# Mutations at the interface of a nanobody and a Nonomuraea crystallin domain

The starting design is a 118-residue nanobody that sits against strands and nearby loop residues of a Streptomyces killer toxin-like beta/gamma crystallin domain-containing protein from Nonomuraea.

Target: MRKRSATLAAAAFALGFTGLTATPALAIDNVVCRDGAGFTEIHNEKRHCFANAGSADVYIADVYKINAGNNNITIIYGEYPNQNHNFKSIQINKWGEETFNPRIFVQDVIIK

Starting design: QVQLVESGGGLVQAGGSLRLSCAASGSTDALLQMGWYRQAPGKERELVAAIRTYSDRTYYADSVKGRFTISRDNAKNTVYLQMNSLKPEDTAVYYCAALSTTNSYNYWGQGTQVTVSS

Structure prediction before any mutation:
Amino acid sequence: MRKRSATLAAAAFALGFTGLTATPALAIDNVVCRDGAGFTEIHNEKRHCFANAGSADVYIADVYKINAGNNNITIIYGEYPNQNHNFKSIQINKWGEETFNPRIFVQDVIIK
Amino acid sequence: QVQLVESGGGLVQAGGSLRLSCAASGSTDALLQMGWYRQAPGKERELVAAIRTYSDRTYYADSVKGRFTISRDNAKNTVYLQMNSLKPEDTAVYYCAALSTTNSYNYWGQGTQVTVSS
Repeated sequence: MRKRSATLAAAAFALGFTGLTATPALAIDNVVCRDGAGFTEIHNEKRHCFANAGSADVYIADVYKINAGNNNITIIYGEYPNQNHNFKSIQINKWGEETFNPRIFVQDVIIK
Repeated sequence: QVQLVESGGGLVQAGGSLRLSCAASGSTDALLQMGWYRQAPGKERELVAAIRTYSDRTYYADSVKGRFTISRDNAKNTVYLQMNSLKPEDTAVYYCAALSTTNSYNYWGQGTQVTVSS
């Protein structure tokens, strides 16, 4: 079952604004994929793309490939059938790719 | 390398409470998650509760939701399991576990016995 994580909109913390905000802007986003954009990509039957530093609980099933894109990332995942009980991690460096056979269940994506 | 030291196990009457502690030492700046697993005789080891170190998101087994609370003291690299409304079926060896960026598998403590009498 797929659930979309709540995504915080980027705070109005941009150059040129005079306003003060307390809202953190650093939240990973599930974004529309674009070739050449350098997004982190998680592949099952669909292509899932992520941008911006931060972490998200993504709960993506049946993943066979992860591309880091222009990011250093850490993935927390589980292996079937115990994917919710026996968590594992892997770091993937910028422009790195990891493939998984058997497929995995991705719990968290962390973009540094 | 990470070392985990559990404490707080023991014998408790059904309906009672117990608080487990697990202190992590060593290369703790790379920890992603700390948590508790348990194993009763003749059963597989099962996740009880876990907490992410970078977000404080928590995970609980269905069998303990509403009764157990995991929490973390970031300054001490210590995780706690507050166990309330204990039942005999909670009897098990409880293992602290830590997941690190430098190792794809958990580090494990030696375990602490929790026994709940009826």

Numbering is sequential along each chain. In CDR2, Arg52, Tyr54 and Arg57 converge on target Asp108, while Leu32 in CDR1 rests on target Thr74 and Ile76. CDR3 lays Leu99 across target Phe87, Lys88 and Ser89 and makes backbone hydrogen bonds to that serine. Framework residues Tyr37 and Leu47 meet target His85.

All structures and effects on binding described here are computed, not measured. Each variant is compared with the reference, the best design up to that point.

## Leu99 to Val and Tyr105 to Trp

Mutating Leu99 to Val and Tyr105 to Trp in CDR3 is predicted to weaken binding greatly. Both original residues touch target Lys88. Valine may be too short to cover leucine's patch, but the variant cannot be placed reliably, and the bulkier tryptophan could also contribute.

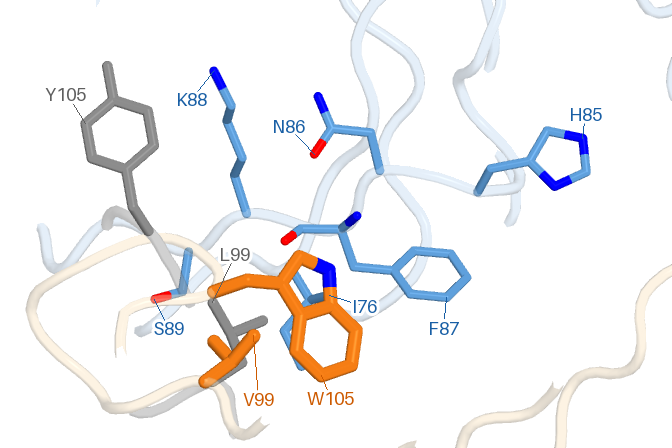
Leu99 to Val and Tyr105 to Trp near target Phe87, Lys88 and Ser89, with old side chains gray, new ones orange and target residues blue. Dashes in these pictures mark polar contacts in a single prediction; the description keeps to bonds found in a majority of the models.

## Leu32 to Ile and Leu99 to Ile

Changing both Leu32 and Leu99 to Ile is expected to hurt. Isoleucine is similarly hydrophobic but branches closer to the backbone, which may spoil the fit against target Ile76 or Phe87. No dependable model of the complex is available to check this.

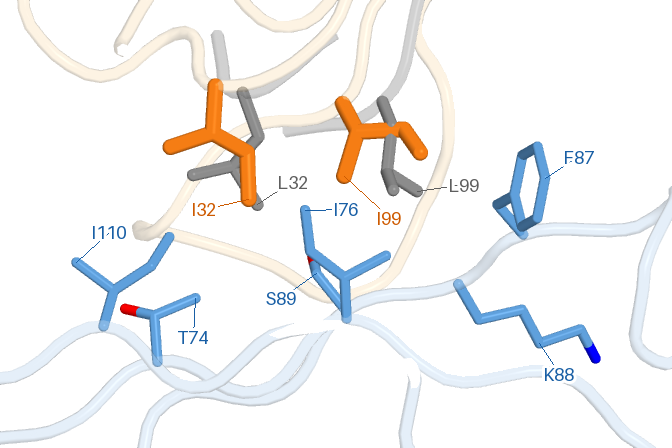
Leu32 to Ile and Leu99 to Ile beside target Thr74, Ile76 and Phe87.

## Leu32 to Phe and Arg57 to Phe

With Leu32 and Arg57 both mutated to Phe, the nanobody is predicted to bind far worse. Its placement is uncertain, but phenylalanine cannot reproduce the salt bridge from Arg57 to target Asp108, and a ring at position 32 may fit less well than leucine.

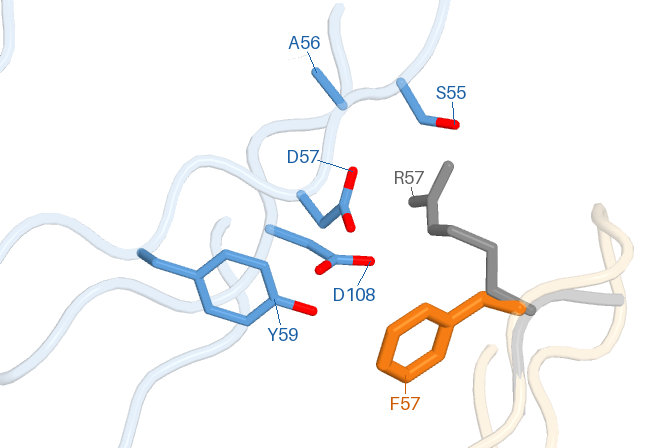
Arg57 to Phe near target Asp57 and Asp108, with the variant laid onto the earlier design's pose.

## Arg57 to Gly and Leu99 to Pro

Arg57 to Gly with Leu99 to Pro is predicted to be severely damaging, and no clear binding mode emerges. Glycine removes a charge facing target Asp108, while proline restricts the CDR3 backbone and lacks leucine's reach. Either could account for the loss.

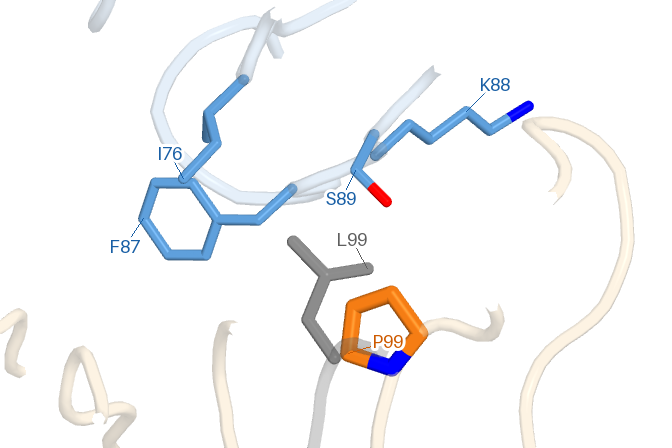
Leu99 to Pro beside target Phe87, Lys88 and Ser89.

## Thr101 to Glu and Asn103 to Lys

Thr101 to Glu with Asn103 to Lys, both in CDR3, is predicted to strengthen binding, and this variant becomes the reference. Glu101 retains threonine's contact with target Gln91 and adds a hydrogen bond to target Thr74 and a salt bridge to target Lys112. Asn103 only grazes target Ser89, and Lys103 has no stable partner here, so glutamate is the likelier contributor. The gain comes despite Leu32 losing contact with target Thr74, and Tyr105 with target Lys88.

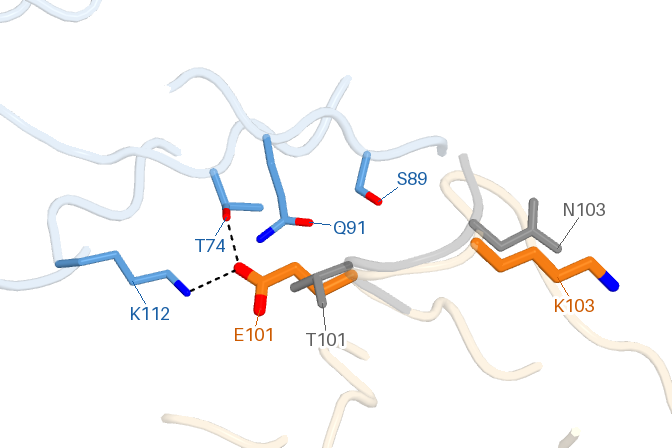
Thr101 to Glu and Asn103 to Lys with target Thr74, Ser89, Gln91 and Lys112.

## Arg52 to Gln and Tyr54 to Val

Mutating Arg52 to Gln and Tyr54 to Val is expected to hurt badly. Neutral glutamine reduces the salt bridge with target Asp108 to a hydrogen bond and loses the bond to target Gln107. Valine keeps none of tyrosine's contacts with target Ser55, Ile76, Asp108 and Ile110, probably because it is too short.

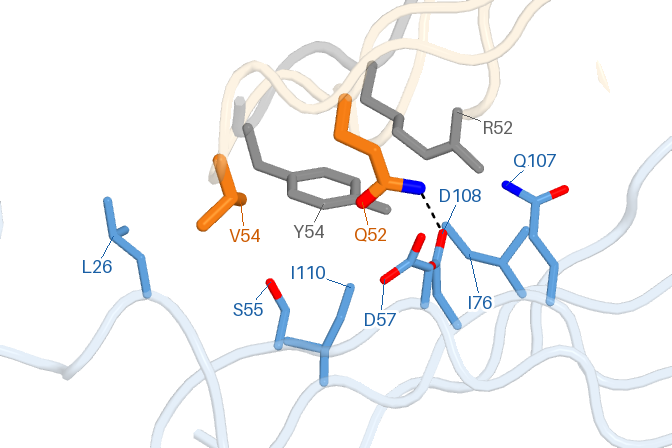
Arg52 to Gln and Tyr54 to Val among target Ser55, Ile76, Gln107, Asp108 and Ile110.

## Arg52 to Gly

Arg52 to Gly alone is predicted to weaken binding sharply. It removes the side chain that bonds to target Gln107 and Asp108, and the complex can no longer be modelled with confidence. Lost bonds and a more flexible CDR2 may both play a part.

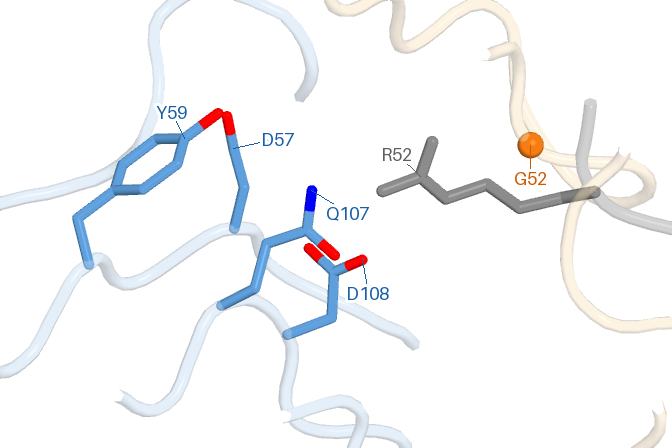
Arg52 to Gly near target Gln107 and Asp108.

## Tyr54 to Arg and Arg57 to Ile

The variant carrying Tyr54 to Arg and Arg57 to Ile is predicted to bind much worse. Its new contacts are unresolved. An arginine at position 54 apparently cannot make up for losing both the ring against target Ile76 and Ile110 and the salt bridges to target Asp57 and Asp108.

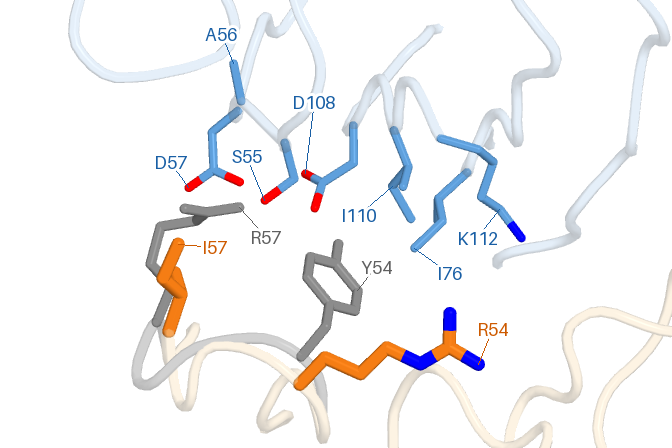
Tyr54 to Arg and Arg57 to Ile, laid onto the earlier design's pose, near target Asp57, Ile76 and Asp108.

## Tyr59 to Ile

Mutating the binder's Tyr59 to Ile in CDR2 is predicted to be advantageous and is carried forward. The tyrosine brushes target Asn84, whereas isoleucine lightly touches target Tyr59 and Phe87. Such faint contacts explain little, but binder Arg52 and Tyr54 gain packing against target Asp108, suggesting an indirect benefit.

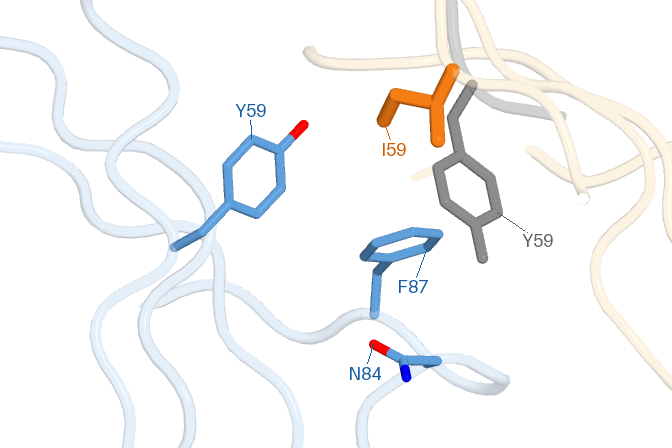
Binder Tyr59 to Ile with target Tyr59, Asn84 and Phe87.

## Tyr54 to Phe, Ser100 to Thr and Tyr105 to Asp

Together, Tyr54 to Phe, Ser100 to Thr and Tyr105 to Asp are expected to help, and all three enter the reference. Phe54 preserves the ring's packing while giving up the hydrogen bond to target Asp108. Thr100 keeps the backbone bond to target Ser89. Asp105 replaces a marginal contact with target Phe87 by a salt bridge to target Lys88, a plausible source of the gain, though it is not tested alone.

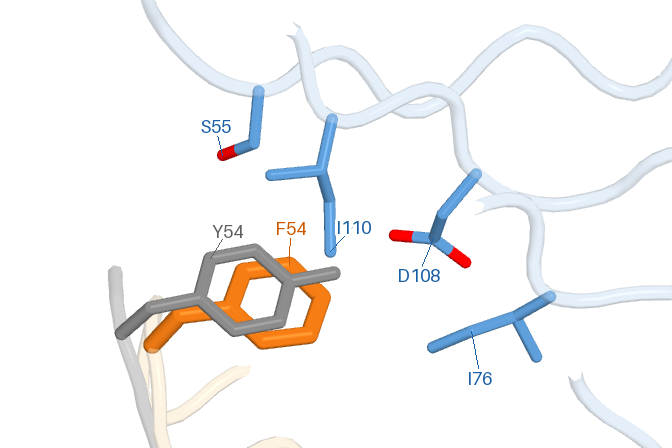
Tyr54 to Phe against target Ser55, Ile76, Asp108 and Ile110.

## Ala30 to Thr and Asn106 to Leu

With Ala30 to Thr in CDR1 and Asn106 to Leu in CDR3, the nanobody is predicted to bind better, and both are kept. Before and after, position 30 has no lasting contact and position 106 merely skims target Phe87. Glu101 loses its packing against target Thr74. The contacts do not explain the improvement.

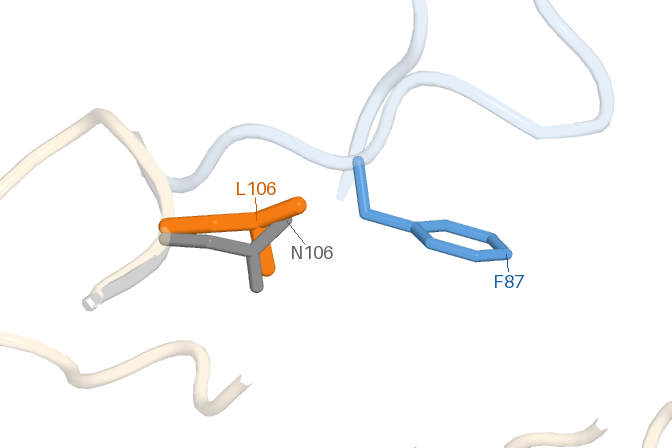
Asn106 to Leu near target Phe87, with the old binder laid onto the new pose.

## Ala50 to Leu and Glu101 to Asn

Ala50 to Leu in CDR2 with Glu101 to Asn is predicted to weaken binding. Leucine reaches target Phe87 more fully than alanine does. The shorter, neutral Asn101 still touches target Gln91 but loses the bonds to target Thr74 and Lys112, which probably outweighs the added packing.

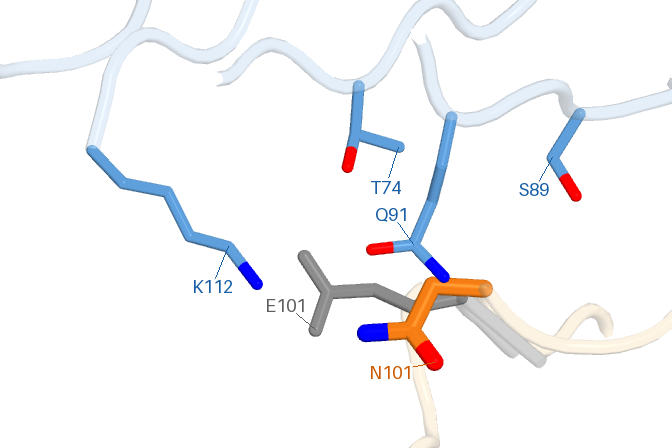
Glu101 to Asn beside target Thr74, Gln91 and Lys112.

## Leu32 to Met

Leu32 to Met is predicted to be damaging. Both side chains lie against target Thr74 and Ile76, so the contacts offer no explanation. Methionine's greater flexibility may make it costlier to hold in place.

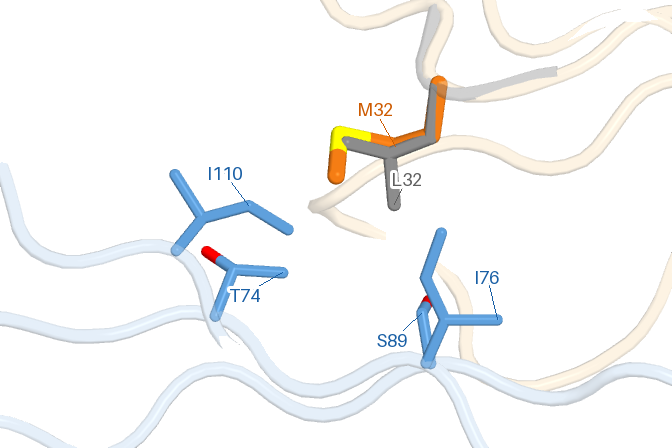
Leu32 to Met against target Thr74 and Ile76.

## Leu32 to Phe, Arg57 to Gly and Ile59 to Leu

Combining Leu32 to Phe, Arg57 to Gly and Ile59 to Leu is expected to hurt substantially. Phe32 extends its contacts to target Ser89 and Ile110, and Leu59 stays against target Phe87. Gly57, however, loses the salt bridges to target Asp57 and Asp108 and a hydrogen bond to target Tyr59. CDR3 also loses hydrogen bonds to target Thr74 and Ser89. The extra packing seems a poor exchange for these polar bonds.

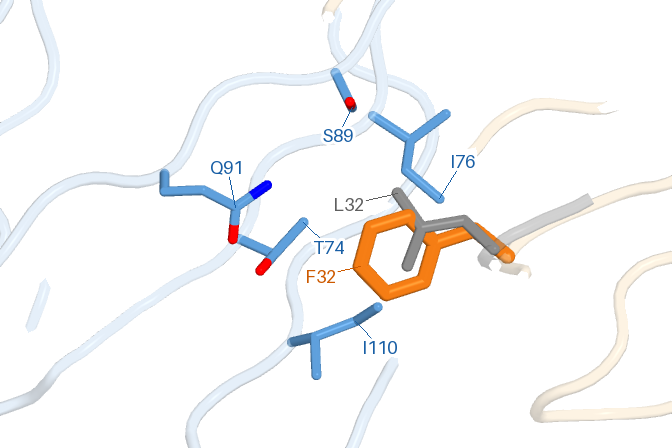
Leu32 to Phe among target Thr74, Ile76, Ser89 and Ile110.

## Ile59 to Gln, Leu99 to Ile and Glu101 to Asp

The variant with Ile59 to Gln, Leu99 to Ile and Glu101 to Asp is predicted to bind far worse. Polar Gln59 only grazes target Phe87. Ile99 keeps that phenylalanine but loses target Ile76, Lys88 and Ser89. Asp101 makes a backbone hydrogen bond to target Gln91 but no longer bonds to target Thr74 or Lys112, suggesting that length matters as well as charge.

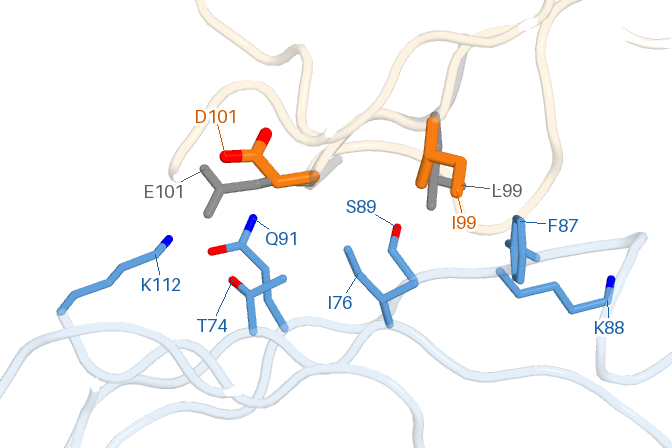
Leu99 to Ile and Glu101 to Asp with target Thr74, Phe87, Gln91 and Lys112.

## Arg52 to Val and Arg57 to Asn

Arg52 to Val with Arg57 to Asn is predicted to weaken binding. Both arginines' salt bridges disappear, and valine scarcely reaches the target. Asn57 hydrogen-bonds to target Asp57, and binder Gln33 picks up target Gln107, which may explain why the penalty is smaller than for Arg52 to Gly.

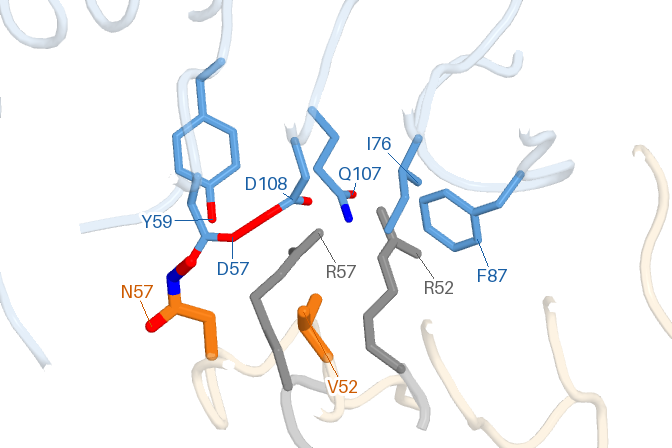
Arg52 to Val and Arg57 to Asn near target Asp57, Gln107 and Asp108.

## The final design

The best design carries Ala30 to Thr, Tyr54 to Phe, Tyr59 to Ile, Ser100 to Thr, Thr101 to Glu, Asn103 to Lys, Tyr105 to Asp and Asn106 to Leu. It is predicted to bind far better than the start, with a confidently modelled interface.

Final design: QVQLVESGGGLVQAGGSLRLSCAASGSTDTLLQMGWYRQAPGKERELVAAIRTFSDRTIYADSVKGRFTISRDNAKNTVYLQMNSLKPEDTAVYYCAALTETKSDLYWGQGTQVTVSS

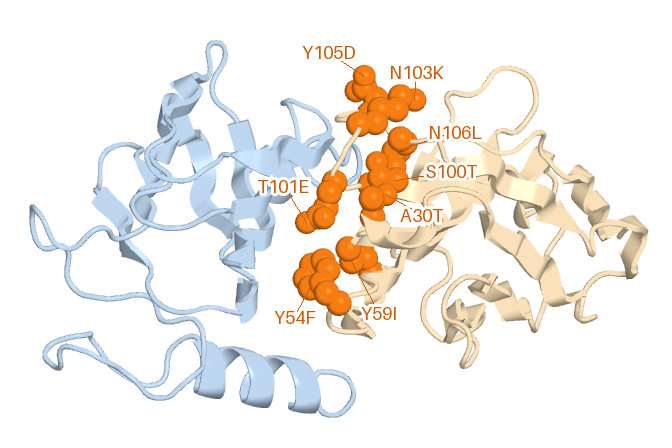
The final complex, with the target pale blue, the binder pale orange and side chains that differ from the start as orange spheres.

## What the predictions favor

The predictions favor a binder that covers target Ile76 and Phe87 with hydrophobic side chains and matches the surrounding charges. Leu32, Leu99, Ile59 and an aromatic ring at position 54 supply the packing. Arg52 and Arg57 face the target's acidic Asp57 and Asp108, while Glu101 and Asp105 pair with target Lys112 and Lys88, respectively. Backbone hydrogen bonds from positions 100, 103 and 104 tie CDR3 to target Ser89.

The predictions disfavor replacing either arginine, removing the ring at position 54, shortening Glu101, or exchanging Leu32 or Leu99 even for similar hydrophobic residues. Among these warnings, only those for Arg52 and Leu32 rest on single mutations; the others are inferred from combinations.